Scientist: The target is a HIRAN domain-containing protein from Bacillaceae.

Target sequence: MVKSVLWLIWQNIETRQRYHIGNLYHDQTGYYFEYEKSKKHRGLQEALEQGYCVHLAFPDLKKTYYSPFLFSAFSRRLPSTGRPDFNELLKRYGLSNDYTEMDLLRVTNGRLATDSYEMVAPIFIDDNRFGFDFFVAGWRHYEGEALLETLSSETPVCLKREPKNKQDSFAVRVETEEKNLLGYVPAFYSEFVAEVLDKECTYKLQIDKIDAGAIPQLRMNILVEGYLDHNVDKNVLLNFLPIQEGFEVKVCTN

Starting binder: FEEDKKTLKELREEEKEIVRETKKNGNTEEDFKKFAKLYAKYEKAYKEMMEDDYELYLKLVEDQ

Here is the predicted structure of the unmutated complex.
Amino acid sequence: MVKSVLWLIWQNIETRQRYHIGNLYHDQTGYYFEYEKSKKHRGLQEALEQGYCVHLAFPDLKKTYYSPFLFSAFSRRLPSTGRPDFNELLKRYGLSNDYTEMDLLRVTNGRLATDSYEMVAPIFIDDNRFGFDFFVAGWRHYEGEALLETLSSETPVCLKREPKNKQDSFAVRVETEEKNLLGYVPAFYSEFVAEVLDKECTYKLQIDKIDAGAIPQLRMNILVEGYLDHNVDKNVLLNFLPIQEGFEVKVCTN
Amino acid sequence: FEEDKKTLKELREEEKEIVRETKKNGNTEEDFKKFAKLYAKYEKAYKEMMEDDYELYLKLVEDQ
């Protein structure tokens, strides 16, 4: 029934920590927004404890909002289709002419200079398979720029837990085989990735894209694919499912 | 351009103060209104700059 899902991410401007605060759903009846309901690491509860003030368009934390069209809070984040380079933008992001507004939000991250929000895809989870991609967090602060000319899509990269990280005990480093730090898995994915690593699930990594001309936040994208082991904590798994428990009640009448 | 960067820096400091208040007091109607006013100030400051392309816009607001 749900055709696509995006996570709304809030960044605390002082700490720069990022939190998953809400979900945008799209189905054949329209669009739905609701706040994230779990108690997971870097979810809404932690964001509220760290000074998150509710979105101006969605003041009620418990309401499921509906619109037949993409909410103006999100449509305003889209690049203008009238810009002279719009077709080149589509090609740069790998979108065809039948793209959706959800596709545009996903590939551009929906960022604005006027607020601290961005939008990302949830982790794909189906049966025991999982997959997602991420931009390496913190790229500008570490060794990636100095190595940029030697890195390619074929360069092996590794994930390594950093449980003594003072900012985040779930922090996961992204390293070259020579142990050069490129940056981190984004904090809103890091609990899931930590579970995958701690339970020794089978996975593979690939540098999906390196864009030397992009801003540092978009410099390196990594694709992750794998299989969940039976020993994965069910509570962690439930917190990362793309479609949150209970959402179906209001959309099943279609 | 240089005045725009100074204005953005000031707005970012104002945002930090509101976040600190919200952390201390929880979500209040007063802080919600402060964010709405701050948001309008951001939009006003960026309208003149948004005649430039999207990539220049992102570079101007890039931060540590």

Colleague: Every structure and every effect on binding here is a computed prediction, not a measurement.

Scientist: The first mutant changes binder Tyr46 to Leu and Tyr57 to Leu. Tyr46 rests on target Thr114, while Tyr57 contacts target Leu112 and Ala113, hydrogen-bonding to the latter's backbone. What happens?

Colleague: It scores far below the starting design, which remains the parent. No reliable bound arrangement emerges, so new contacts are unknown. Losing Tyr57's reach and hydroxyl may matter, but the replacements cannot be separated.

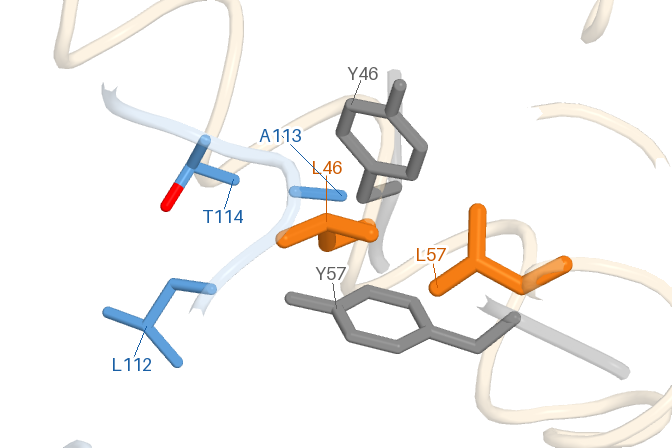
Tyr46 to Leu and Tyr57 to Leu, overlaid on the parent's pose, with old side chains gray, new ones orange, and target Leu112, Ala113 and Thr114 blue. Only one of the repeated predictions is pictured each time, with dashes for its possible hydrogen bonds; only those that persist from model to model count as bonds in the text.

Scientist: What about Tyr46 to Asp, with Phe35 to Asn? Phe35 lies against target Cys53.

Colleague: Predicted binding is much stronger, and this becomes the parent. Asn35 still meets Cys53. Asp46 forms a salt bridge with target Arg76, displacing binder Glu43, and also hydrogen-bonds to target Thr114 and contacts Leu112. A carboxylate plausibly suits that polar, positive spot, though either replacement could contribute.

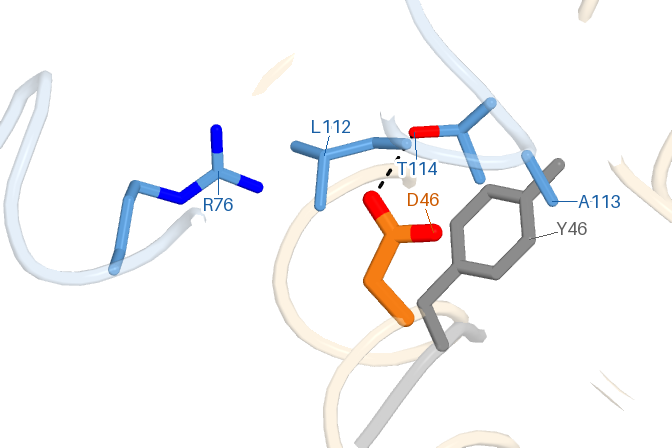
Tyr46 to Asp, overlaid on the new pose, with target Arg76, Leu112, Ala113 and Thr114.

Scientist: Next are Arg12 to Met and Val61 to Trp. On the target, Arg12 touches Ile13 and bonds to Ala113's backbone, and Val61 sits against Arg111, Leu112 and Ala113.

Colleague: The modelled interaction gets much weaker. Met12 keeps only Ile13, and Trp61 only Ala113. The indole may be too bulky for valine's place, or the lost hydrogen bond may count.

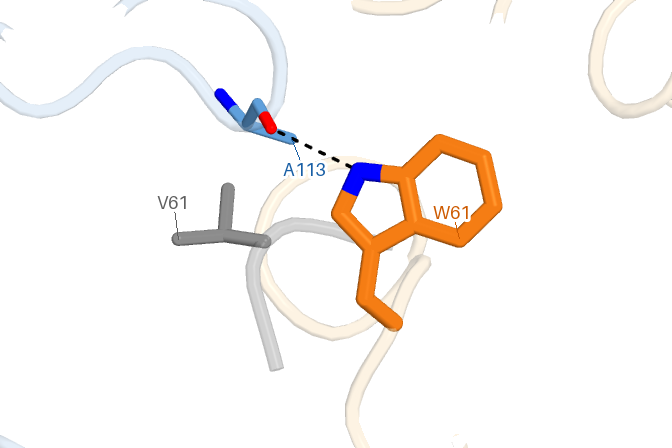
Val61 to Trp, overlaid on the new pose, beside target Ala113.

Scientist: And Glu55 to Phe with Leu60 to Lys? Glu55 has no consistent partner, and Leu60 only grazes target Ala113.

Colleague: The mutant scores level with the parent, which stays. Phe55 reaches target Asp85, Glu88 and Leu89, while Lys60 remains peripheral. The added contact brings no evident benefit, perhaps because that patch is largely acidic.

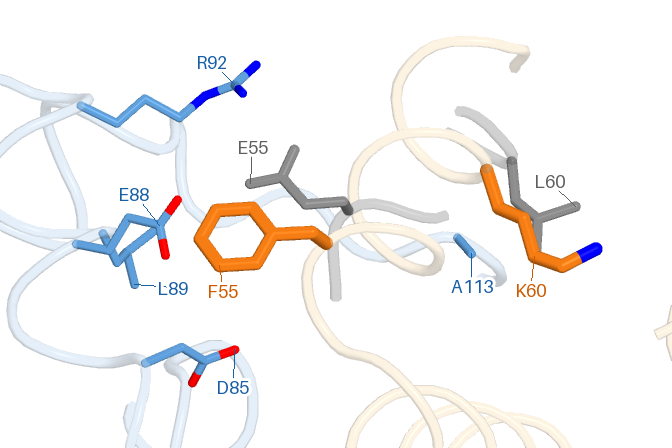
Glu55 to Phe and Leu60 to Lys, with target Asp85, Glu88, Leu89, Arg92 and Ala113.

Scientist: How do Asp31 to Val and Tyr42 to Gln fare? Asp31 brushes target Cys53, and Tyr42 covers target Thr114 and Asp115.

Colleague: Together they are predicted to stabilize the complex, and both pass into the new parent. Val31 settles onto Cys53, and Gln42 hydrogen-bonds to Thr114's backbone. Binder Arg12 also gains a bond to Asp115's backbone. Valine probably suits the fairly nonpolar cysteine better than a charge does, but the credit belongs to the pair.

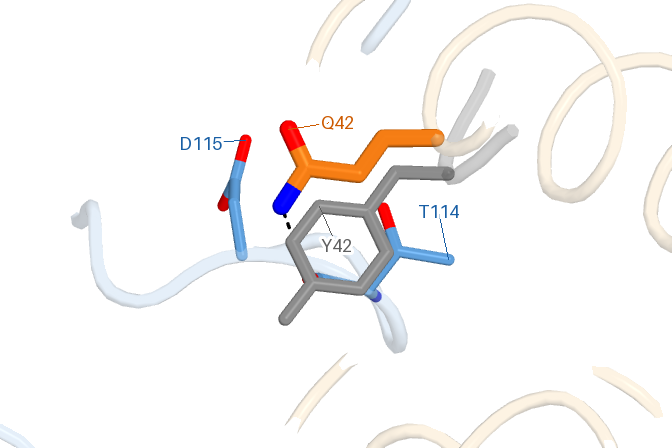
Tyr42 to Gln beside target Thr114 and Asp115.

Scientist: Then take that Gln42 to Met, along with Tyr54 to Phe. Binder Tyr54 leans on target Pro79, Arg83 and Leu89.

Colleague: Predicted binding is about the same, so neither is kept. Met42 touches target Thr114 and Asp115 without the hydrogen bond, and Phe54 keeps the tyrosine's partners. Neither the amide nor the hydroxyl seems essential.

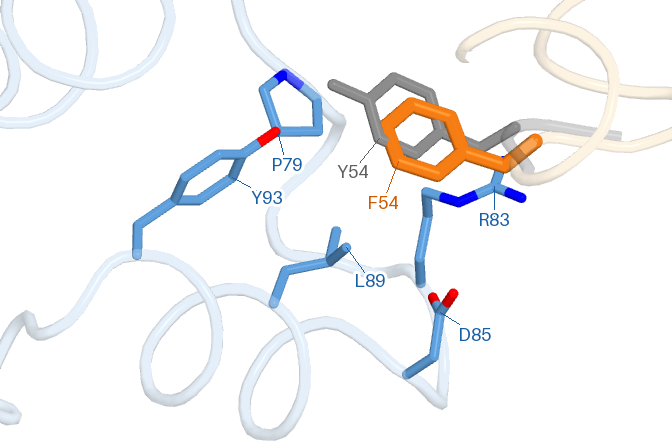
Tyr54 to Phe among target Pro79, Arg83, Asp85, Leu89 and Tyr93.

Scientist: What of Lys16 to Tyr and Met50 to Asp? Lys16 contacts target Ile13, while Met50 skims target Arg76 through Pro79, Arg83 and Leu112.

Colleague: That pair is expected to hurt. Tyr16 adds contact with target Glu14, but Asp50 has no lasting partner, and binder Tyr39 loses its hydrogen bond to target Arg76. Methionine may loosely fill space that a short, charged residue cannot, although Tyr16 could also be responsible.

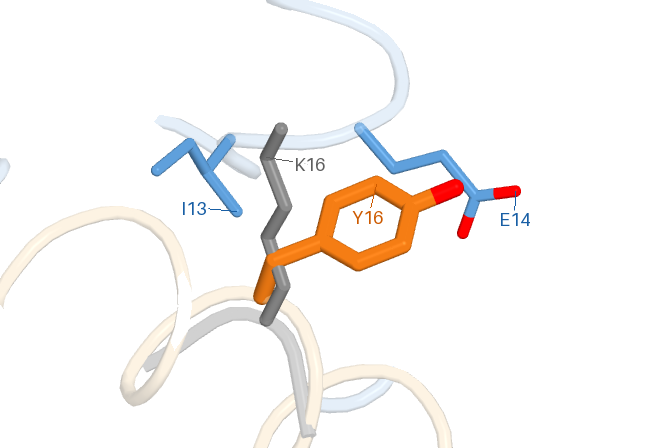
Lys16 to Tyr beside target Ile13 and Glu14.

Scientist: Now Thr22 to Val and Tyr39 to Met. Thr22 meets target Gly51 and Cys53, and Tyr39 lies along target His55, Leu56 and Arg76.

Colleague: The modelled interaction hardly changes, and the parent stands. Val22 keeps the same neighbours. Met39 retains only Leu56, but binder Glu43 regains its salt bridge to Arg76, which may compensate.

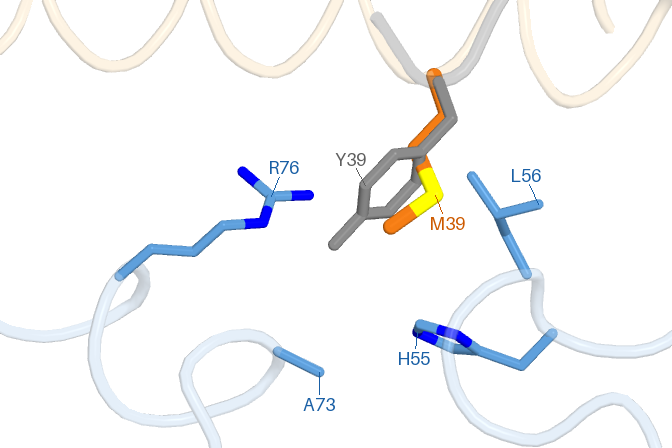
Tyr39 to Met with target His55, Leu56, Ala73 and Arg76.

Scientist: Suppose Arg12 to Val accompanies Tyr54 to Phe. Arg12 now touches target Ile13 and hydrogen-bonds to Ser116 and the backbones of Ala113 and Asp115.

Colleague: It scores alongside the parent and is set aside. Val12 keeps just Ile13, and Phe54 sits as the tyrosine does. Arginine's bonds look dispensable, which points toward Trp61 as the trouble in the earlier mutant with Met12.

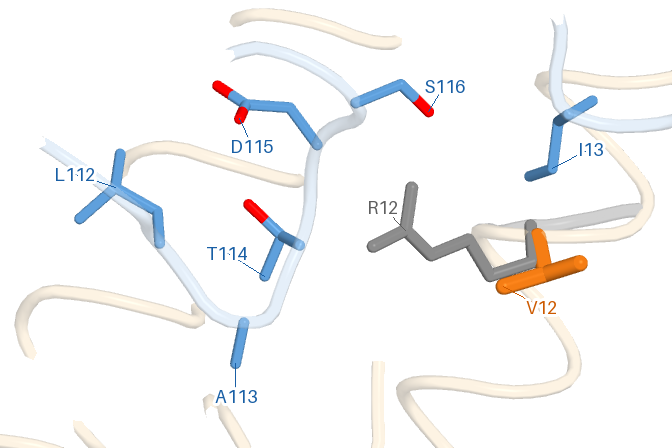
Arg12 to Val with target Ile13 and Leu112 through Ser116.

Scientist: What follows from Asn27 to Phe and Gln42 to Thr? Asn27, in a binder loop, hydrogen-bonds to the target backbone at Tyr52 and Val54, as Gln42 does at Thr114.

Colleague: Predicted binding is far weaker, and the binder cannot be placed with confidence. Since position 42 tolerates methionine, I suspect Phe27, whose ring cannot make those bonds. Still, the branched threonine could also disturb its helix.

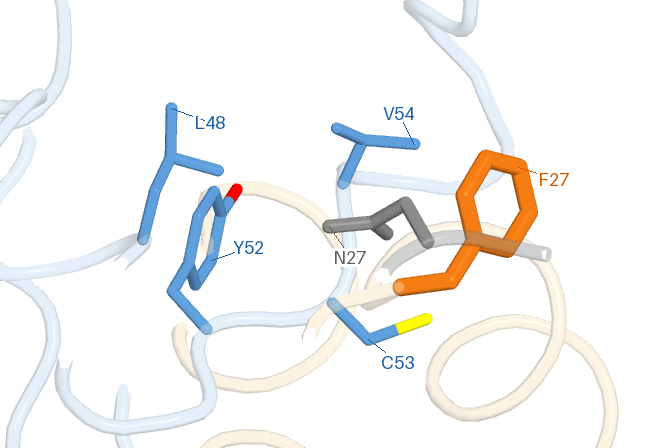
Asn27 to Phe, overlaid on the parent's pose, with target Leu48, Tyr52, Cys53 and Val54.

Scientist: And Phe32 to Leu with Glu62 to Asp? Phe32 nestles against target Val54, Leu56 and Pro59, and Glu62 against target Ile215.

Colleague: They are expected neither to help nor to hurt, so the parent is unchanged. Asp62 still reaches Ile215, while Leu32 only grazes target Cys53 and Val54. The ring's packing apparently adds little.

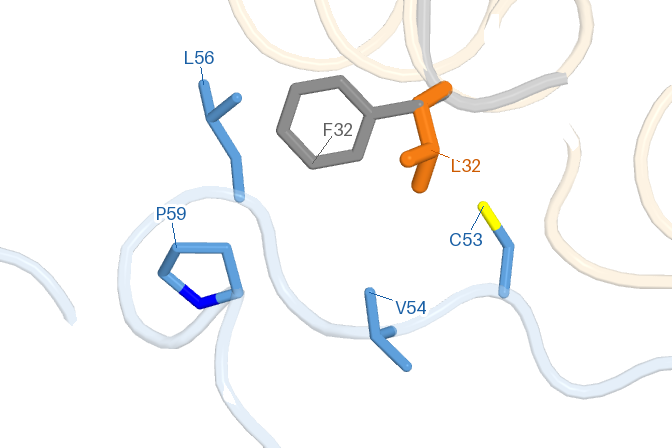
Phe32 to Leu near target Cys53, Val54, Leu56 and Pro59.

Scientist: Consider Asn35 to Ala and Leu60 to Met. Asn35 touches target Cys53 and bonds to Val54's backbone, while Leu60 hardly reaches target Ala113.

Colleague: Predicted binding holds steady, and neither is adopted. Ala35 makes only faint contact with Cys53, as Met60 does with Ala113. Asparagine seems unnecessary here, suggesting that Asp46 supplies most of their earlier joint gain.

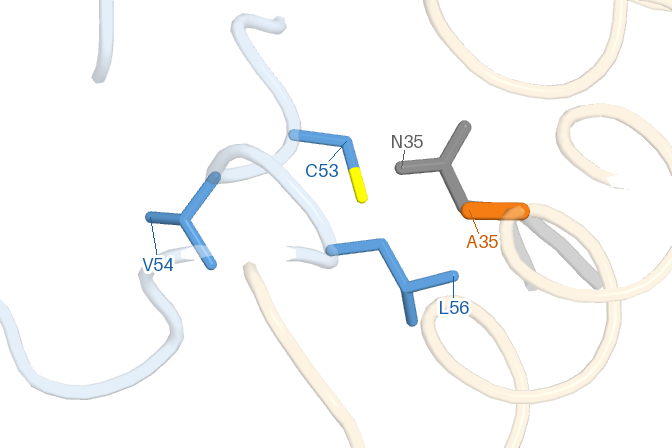
Asn35 to Ala near target Cys53, Val54 and Leu56.

Scientist: How about Ala45 to Val, again with Tyr54 to Phe? Ala45 sits at the edge of target Thr114.

Colleague: This one roughly ties with the parent, which stays. Val45 makes fuller contact with Thr114, and Phe54 keeps the same partners. Extra bulk at position 45 appears tolerated but unrewarded.

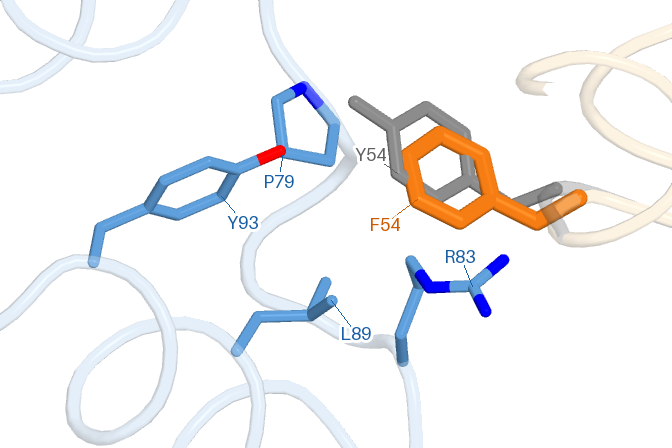
Tyr54 to Phe with target Pro79, Arg83, Leu89 and Tyr93.

Scientist: What if Glu15 to Tyr joins Phe32 to Leu? Glu15 contacts target Ile13 and hydrogen-bonds to target Ser116.

Colleague: There is no appreciable shift in the modelled interaction, and neither carries forward. Tyr15 bonds to target Trp10 instead, and Leu32 again loses most of the ring's contact. One polar link may stand in for the other.

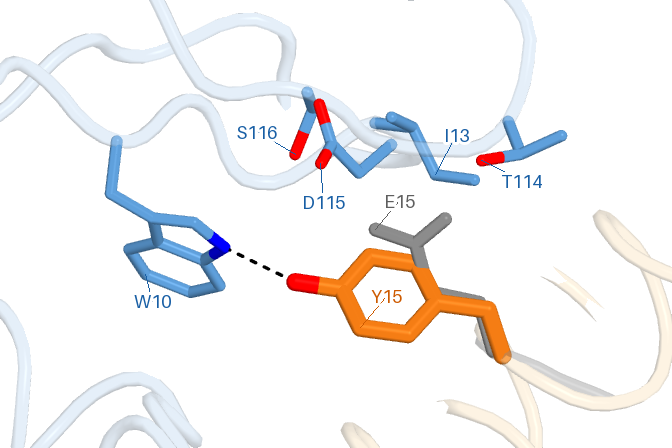
Glu15 to Tyr with target Trp10, Ile13 and Thr114 through Ser116.

Scientist: And Lys23 to Asn with Asp46 to Leu? Lys23 hydrogen-bonds to target Gln50, and Asp46 engages target Arg76, Leu112 and Thr114.

Colleague: The pair is predicted to destabilize the complex. Asn23 touches target Gly51 instead. Leu46 keeps only Leu112, losing the salt bridge and hydrogen bonds, though binder Glu43 picks up Arg76. That fits an important role for the aspartate, but losing Lys23 may contribute.

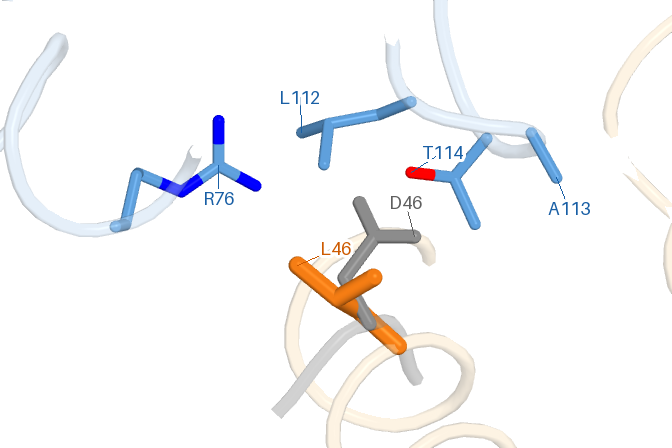
Asp46 to Leu with target Arg76, Leu112, Ala113 and Thr114.

Scientist: Which design comes out best overall?

Colleague: The one carrying Asp31 to Val, Phe35 to Asn, Tyr42 to Gln and Tyr46 to Asp. It scores far above the start, with a confidently predicted interface.

Its sequence is: FEEDKKTLKELREEEKEIVRETKKNGNTEEVFKKNAKLYAKQEKADKEMMEDDYELYLKLVEDQ

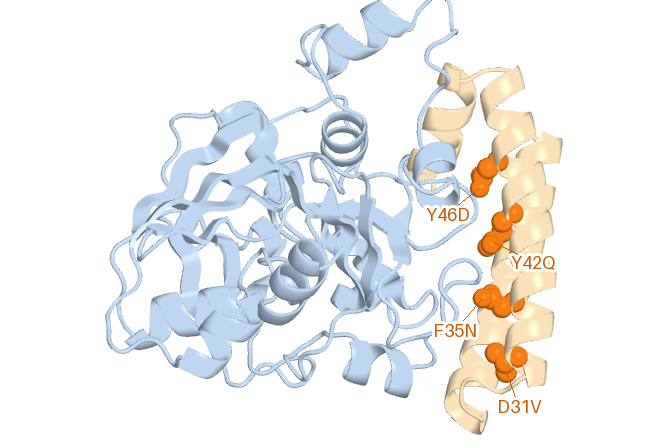
The whole final complex, with the target pale blue, the binder pale orange and side chains that differ from the start as orange spheres.

Scientist: So what does this target want from a binder?

Colleague: The predictions most clearly favor a short acidic side chain at binder position 46, joining target Arg76 and Thr114. They also favor a small nonpolar residue at 31 against target Cys53, paired with glutamine or methionine at 42. Three unchanged binder residues probably anchor the interface: Asn27, whose amide bonds to target backbone, and aromatic Tyr57 and compact Val61, against target Leu112 and Ala113. Each assignment is an inference from paired replacements.

The predictions argue against large rings at binder positions 27 and 61, leucine at 46 and 57 together, Leu46 with Asn23, and Tyr16 with Asp50. Positions 12, 15, 22, 32, 35, 39, 45, 54, 55, 60 and 62 each accept an alternative, so gaining or losing a contact there need not change predicted binding.